Mutations in a minibinder for a phage gp6-like connector protein

The target was a bacterial phage gp6-like head-tail connector protein, or possibly one domain of it.

Target sequence: MDENILQQKIDETVIALYQNREQEAMQQAKELLLIFQNMIQNQTSEQVQAAGNFALLMLRELLENYQSQDMIGMADCLLEKAVLFTQFYFQKN

Starting minibinder: MKITKEALYEVARGELSEFAEEFGLPMPTGGPPDIEALEEYRERWRARLERLRPVREAARTSDAAAREYIALVKADLNEELRAAQ

Co-folded model of the target and the binder:
């Protein structure tokens, strides 16, 4: 997955969530949750050292908001944490 | 009995361990918590939301405002990362 494509997907999901496009937003959020779960499962030891607890906090918060259908909370969490997590995940030497 | 910052951290770490185990994710890592840094981060985020509230509210009904809000948040985050180096 290319970082720019993922960041664009986050942006579009945030917009859909803020604008209360429930069917579109929740489907896109579900896709992002699966992507982030896979990224966390495939982190290298170095990436885990750098970002491990942050990634778990982010995913747990996103899942909690998704399960309660808190669309504003999801959008805020995506901007607050998922943008940074994506930068850390693709950050190289 | 008084609740210490260390006791709050141990509860949160336990909850993350249970979450990671349930979803087959890597276990939490790192040493003792920096609770003051977490509290400072939460306060800075709250201040950002208050400062940007008019644009954040406009984002609910305007695609242009939503894109502006996203750009403003990302600019703040990038400034904070650069300043931390």
């Amino acid at each position: 997955m290319d970082e720019n494509i993922l960041q664009q997907k986050i942006d579009e999901t945030v917009i859909a969530l803020y604008q209360n496009r429930e069917q579109e937003a929740m489907q896109q959020a579900k896709e992002l949750l699966l992507i982030f779960q896979n990224m966390i499962q495939n982190q290298t030891s170095e990436q885990v050292q750098a970002a491990g607890n942050f990634a778990l906090l982010m995913l747990r918060e996103l899942l909690e908001n998704y399960q309660s259908q808190d669309m504003i909370g999801m959008a805020d969490c995506l901007l607050e944490k998922a943008v940074l997590f994506t930068q850390f995940y693709f950050q190289k030497n | 009995m008084k609740i210490t910052k260390e006791a709050l951290y141990e509860v949160a770490r336990g909850e993350l361990s249970e979450f990671a185990e349930e979803f087959g994710l890597p276990m939490p890592t790192g040493g003792p918590p920096d609770i003051e840094a977490l509290e400072e981060y939460r306060e800075r985020w709250r201040a950002r939301l208050e400062r940007l509230r008019p644009v954040r509210e406009a984002a609910r009904t305007s695609d242009a405002a939503a894109r502006e809000y996203i750009a403003l948040v990302k600019a703040d985050l990038n400034e904070e990362l650069r300043a931390a180096q």

None of these binders was made or assayed, so every structure and binding effect described here is a prediction.

The first variant, p.Glu15Asp, left predicted affinity about the same. In the binder's first helix, Glu15 had formed a salt bridge with target Arg60, which the shorter aspartate scarcely reached. Binder Lys5 and Leu8 picked up contacts with target Phe88, perhaps offsetting the loss.

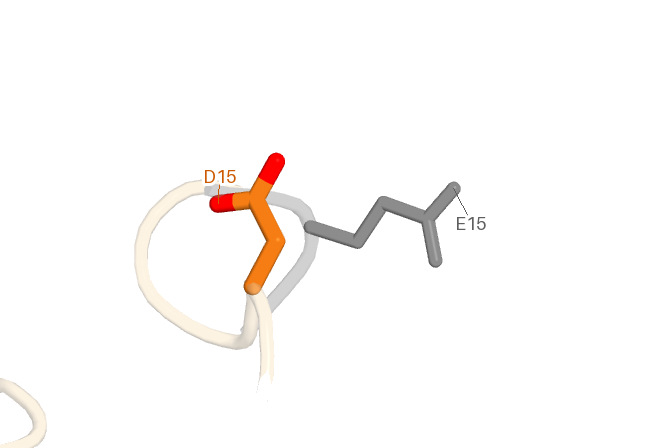
The p.Glu15Asp site, with the old side chain in gray and the new in orange; target residues, blue in these close-ups, are too distant to appear. Each close-up shows one of several predicted models, with close polar atoms joined by dashes; the text goes by what most predictions agree on, which may be fewer bonds.

With p.Leu25Asn, predicted affinity again held steady. This loop leucine had rested against target Ile40, Gln41 and Leu56, whereas the polar asparagine only grazed target Asn53. The binder shifted and brought its Ile3 against target Gln87 and Phe88, apparently trading one patch for another.

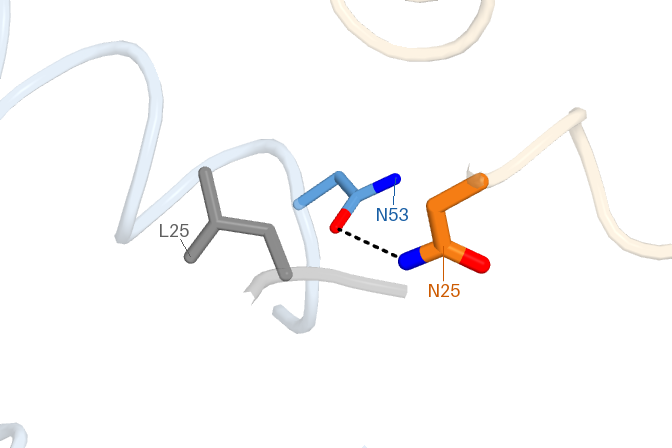
The p.Leu25Asn site beside target Asn53.

The combination p.Pro26Gly/p.Thr29Tyr/p.Asn78Arg was expected neither to help nor to hurt. The binder's loop lost the packing of Pro26 on target Ile40 and a backbone hydrogen bond from Thr29 to target Asn53, and Arg78 in the third helix found no stable partner. Once more the binder moved and its N-terminus engaged target Gln87 and Phe88.

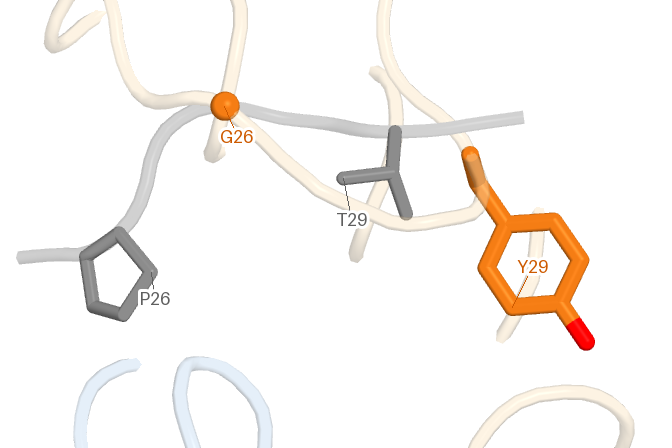
The p.Pro26Gly and p.Thr29Tyr sites, with no target residue in range.

For p.Val73Tyr, predicted affinity was much higher. From the third helix, valine had touched only target Leu79. Tyrosine kept that contact while also packing against target Glu80 and hydrogen bonding to it, and binder Tyr41 gained target Phe54 and Leu84. A longer side chain with a polar tip seemed to suit this border between hydrophobic and acidic surface. The variant became the running best.

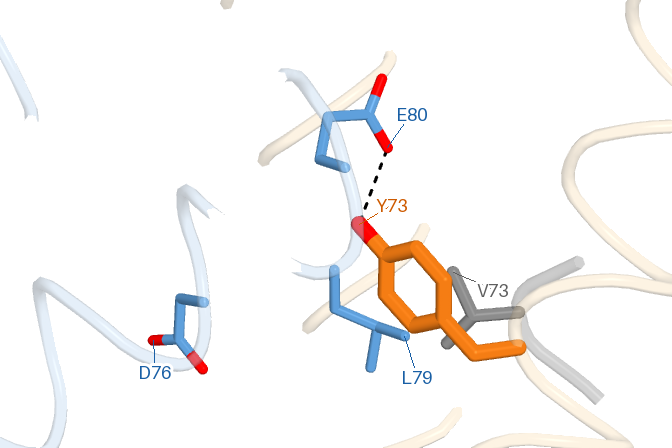
The p.Val73Tyr site with target Asp76, Leu79 and Glu80.

Adding p.Arg56Lys/p.Ile70Met lowered predicted affinity. Lysine in the second helix preserved the salt bridge to target Asp76, and methionine in the third touched the same target residues as isoleucine: Asp11, Val14, Ile15 and Leu79. These contacts did not explain the decline, although binder Tyr41 lost its hold on target Phe54 and its hydrogen bond to target Glu80.

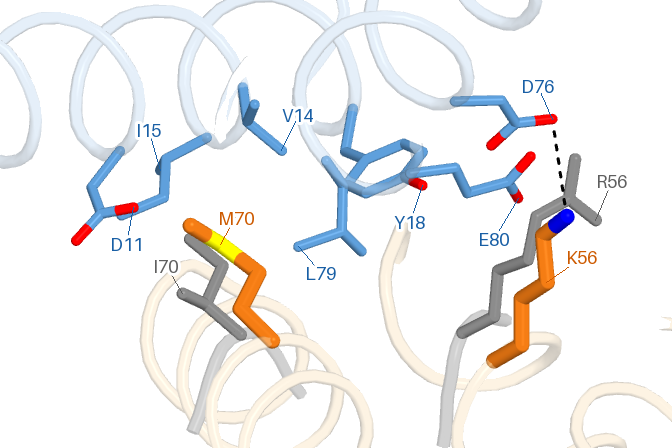
The p.Arg56Lys and p.Ile70Met sites with target residues including Val14, Ile15, Asp76 and Leu79.

The variant p.Leu25Tyr/p.Tyr41Leu/p.Ile70Leu was expected to hurt considerably. Tyr41, in the second helix, had packed on target Phe54, Glu80 and Leu84 and hydrogen bonded to the glutamate; leucine did none of this. Tyr25 retained only target Leu56, and Leu70 lost target Val14. Removing Tyr41 was a plausible cause, but all three sites gave something up.

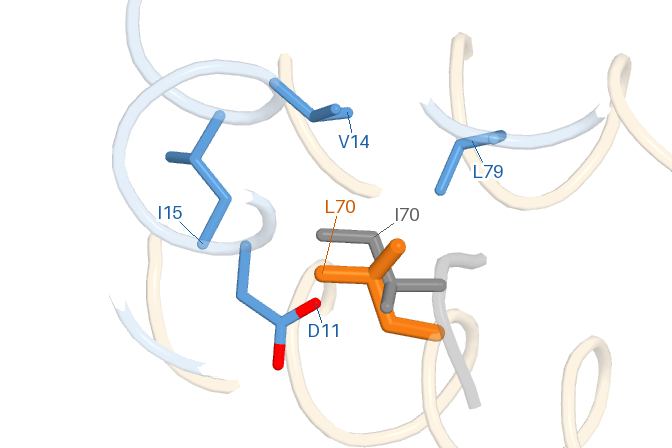
The p.Ile70Leu site with target Asp11, Val14, Ile15 and Leu79.

Predicted affinity was essentially unchanged by p.Leu38Ile. This second-helix leucine had only brushed target Leu57 and isoleucine made no lasting contact, so little seemed to be at stake.

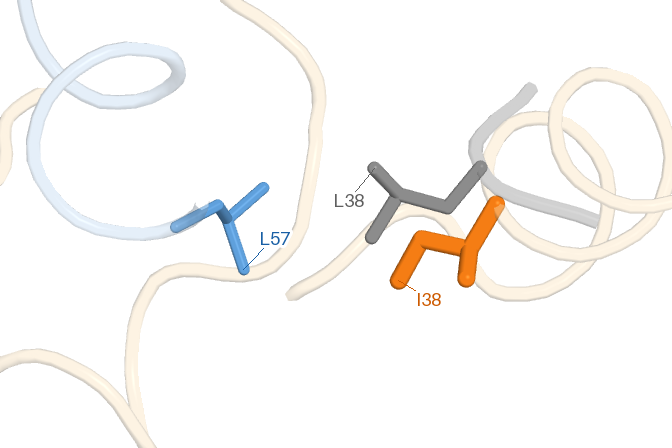
The p.Leu38Ile site near target Leu57.

Next, p.Ala59Phe gave a far lower predicted affinity. Alanine, late in the second helix, had sat against target Tyr18. With phenylalanine the binder could not be placed reliably, which left no contacts to interpret; the ring may simply have been too large for the space.

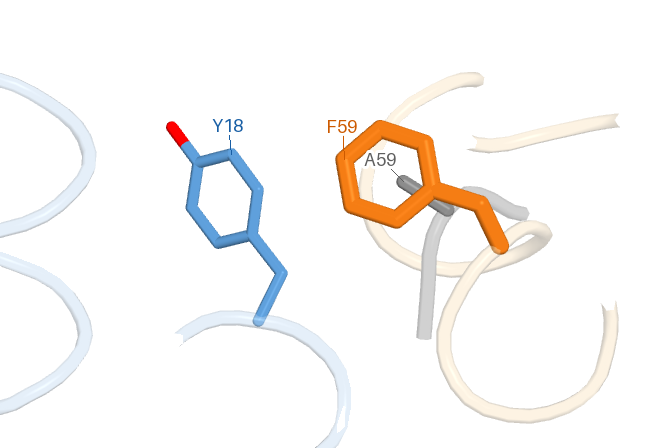
The p.Ala59Phe site with target Tyr18.

The pair p.Ala59Met/p.Arg60Thr was also expected to hurt. Methionine still lay against target Tyr18, but threonine gave up the arginine's packing on target Ile72. A flexible chain might fit position 59 more easily than a ring, though the two mutations could not be separated.

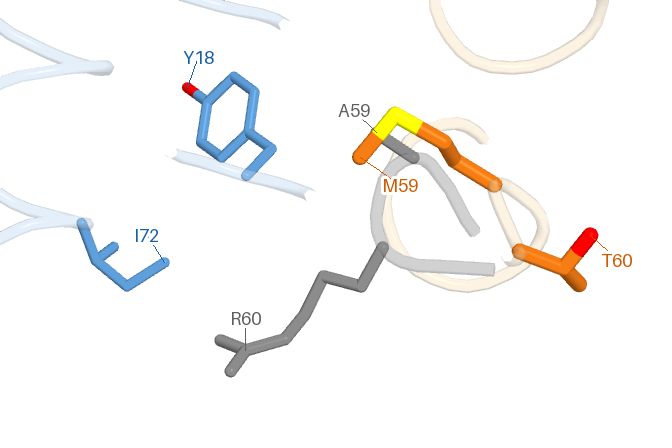
The p.Ala59Met and p.Arg60Thr sites with target Tyr18 and Ile72.

With p.Ala66Arg/p.Asn78Gln, predicted affinity fell sharply. Ala66 in the third helix had packed on target Ile15. Arginine lay against target Gln19 instead, and the backbone hydrogen bond from binder Ser62 to that glutamine disappeared. Gln78 lost only a marginal contact with target Gln87, so crowding by the long, charged arginine was the likelier explanation.

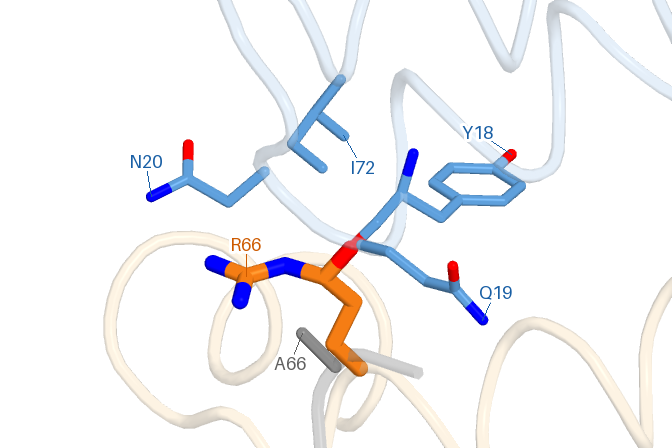
The p.Ala66Arg site with target Tyr18, Gln19, Asn20 and Ile72.

The mutation p.Ser62Tyr was expected to hurt badly. Serine, in the loop before the third helix, had hydrogen bonded through its backbone to target Gln19, and the tyrosine variant yielded no trustworthy binding arrangement. A bulky ring might have disturbed the turn or blocked its close approach to the target.

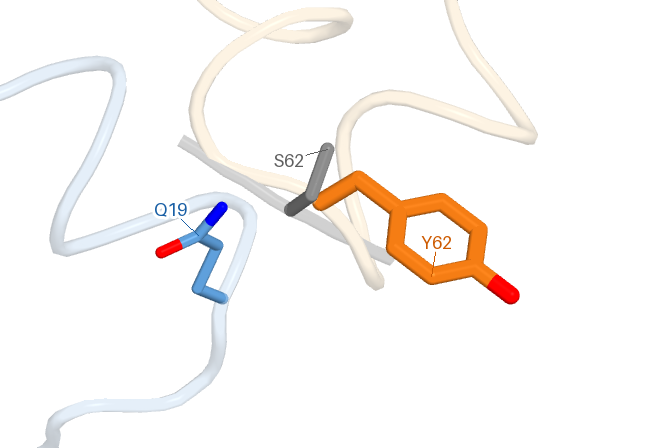
The p.Ser62Tyr site with target Gln19.

Predicted affinity was higher for p.Ala12Tyr/p.Asn78His. Ala12 in the first helix had made no steady contact, whereas tyrosine packed against target Phe54, Glu80, Lys81 and Leu84 and hydrogen bonded to the glutamate. His78 turned a glancing contact with target Gln87 into a hydrogen bond. The binder shifted, its first three residues engaging target Gln87 and Lys92, while binder Glu15 lost its salt bridge to target Arg60. Both mutations joined the running best.

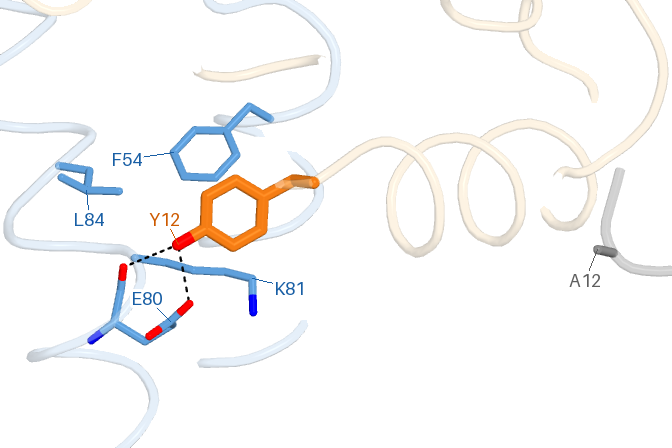
The p.Ala12Tyr site with target Phe54, Glu80, Lys81 and Leu84.

The follow-up p.Tyr12Leu had much lower predicted affinity. Leucine kept none of the tyrosine's contacts, several N-terminal interactions vanished, and binder Glu15 returned to target Arg60. Because His78 was still present, this variant isolated the importance of Tyr12. Hydrophobicity alone seemed insufficient without the ring's reach and its hydroxyl.

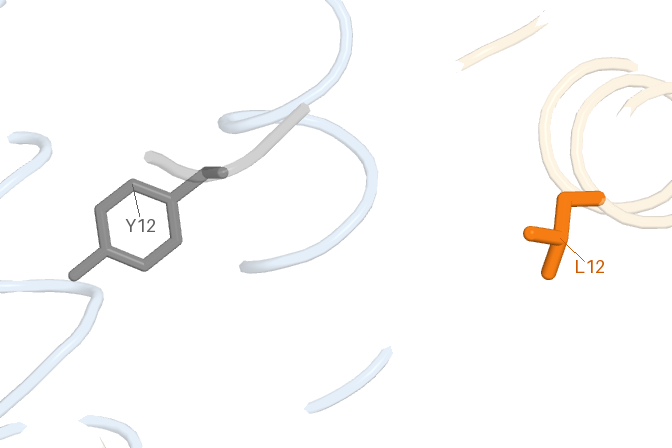
The p.Tyr12Leu site, with no target residue close enough to show.

Little changed in predicted affinity with p.Ile35Leu/p.Trp45Arg, both in the second helix. Position 35 stayed clear of the target. Trp45 had packed on target Asp76, and arginine formed a salt bridge with it instead, apparently an even exchange on this acidic surface.

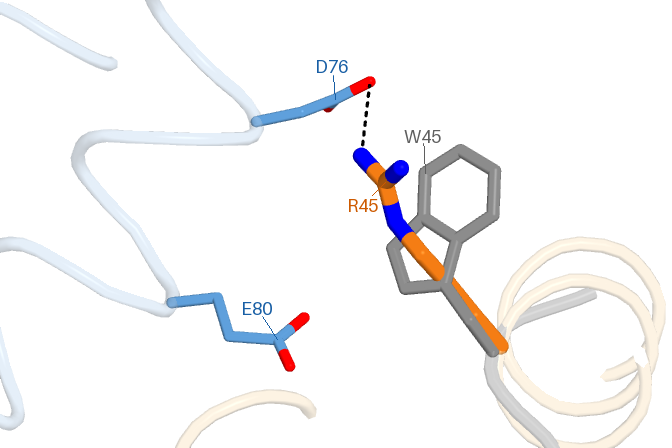
The p.Trp45Arg site with target Asp76 and Glu80.

The variant p.Tyr9Arg/p.Arg56Lys was expected to hurt substantially. Tyr9 in the first helix had hydrogen bonded to the target backbone at Ala51 and Asn53, while arginine found no partner. The binder shifted and shed N-terminal contacts. Lys56 kept the salt bridge to target Asp76 and added packing on target Tyr18. That pointed toward the loss of Tyr9, although Lys56 had now appeared in two weaker variants and could not be cleared.

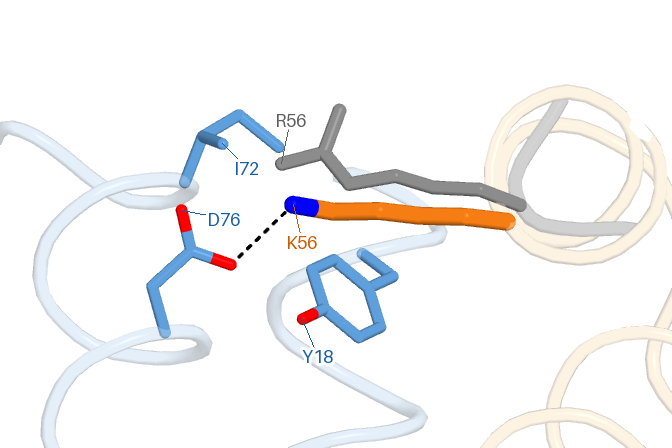
The p.Arg56Lys site with target Tyr18, Ile72 and Asp76.

For p.Glu18Leu/p.Ile35Leu, predicted affinity stayed level. Neither position, in the first and second helices respectively, made steady contact with the target before or after, consistent with the neutral result.

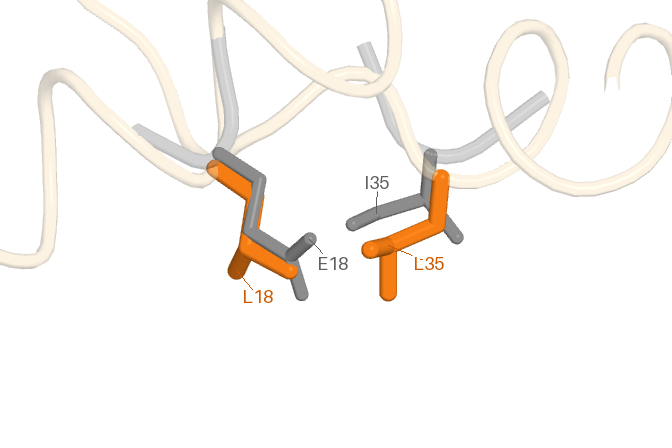
The p.Glu18Leu and p.Ile35Leu sites, with no target residue nearby.

The combination p.Thr29Phe/p.Glu40Arg/p.Tyr73Val raised predicted affinity. Position 29 in the loop and position 40 in the second helix held no target contact in either form. Returning to Val73 kept the packing on target Leu79 but released target Glu80, which binder Trp45 now packed against and hydrogen bonded to. Binder Tyr41 also gained a hydrogen bond to target Lys81. With Tyr12 already serving the glutamate, Tyr73 may have become redundant, but no single mutation could be credited. All three were carried forward.

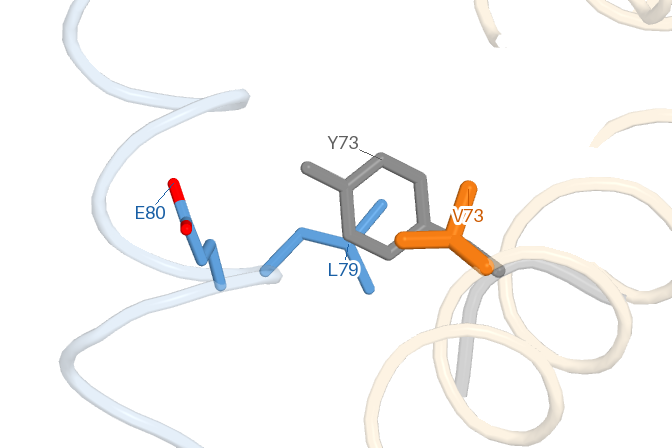
The p.Tyr73Val site with target Leu79 and Glu80.

With p.Ile3Gln, predicted affinity was far lower. Ile3, in the N-terminal loop, had packed on target Gln87 and Phe88 and made a backbone hydrogen bond to target Gln91. Polar glutamine held none of these. The binder shifted, and its Leu8 and Tyr9 lost target Phe54 and Ala51, suggesting that this hydrophobic anchor had helped position the first helix.

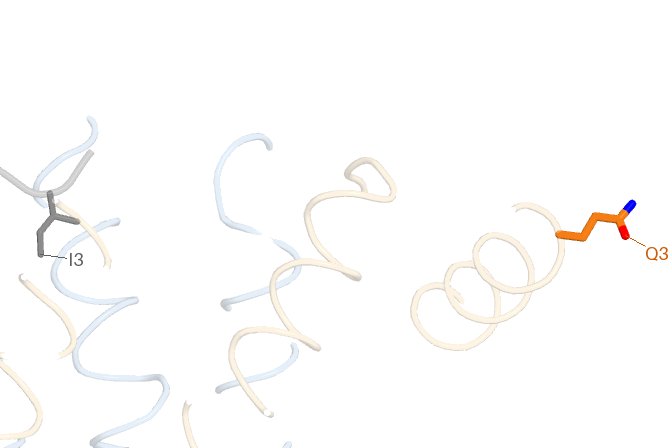
The p.Ile3Gln site, with no target residue in range.

The best design overall carried p.Ala12Tyr/p.Thr29Phe/p.Glu40Arg/p.Asn78His relative to the start, with position 73 back at valine. Its predicted affinity was much higher than that of the starting binder, and its interface was modelled with confidence.

Final sequence: MKITKEALYEVYRGELSEFAEEFGLPMPFGGPPDIEALERYRERWRARLERLRPVREAARTSDAAAREYIALVKADLHEELRAAQ

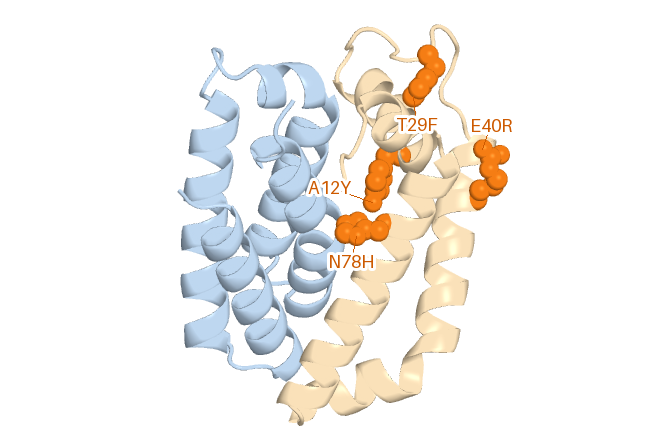
The final complex, with the target in pale blue, the binder in pale orange and side chains that differ from the start as orange spheres.

The predictions favored a tyrosine at binder position 12, covering target Phe54 and Leu84 and hydrogen bonding to target Glu80, and a hydrophobic residue such as isoleucine at position 3, against target Phe88. Binder Tyr9 and Tyr41 also looked worth keeping for their hydrogen bonds, though neither was changed alone. Target Glu80 suited aromatic hydrogen-bond donors, with the value of Tyr73 apparently depending on what else served it. In the final model, binder Leu16 and Phe19 covered target Leu57, Ile70 and Val73 covered target Leu79, and His78 bonded to target Gln87. Binder Arg56, Arg67 and Lys74 paired with target Asp76, Glu12 and Asp11, respectively.

The predictions argued against leucine at position 12, glutamine at position 3, and bulky side chains at positions 59, 62 and probably 66, where the binder ran close to target Ile15, Tyr18 and Gln19. Binder positions 18, 35 and 38 tolerated the mutations tried but offered no predicted gain.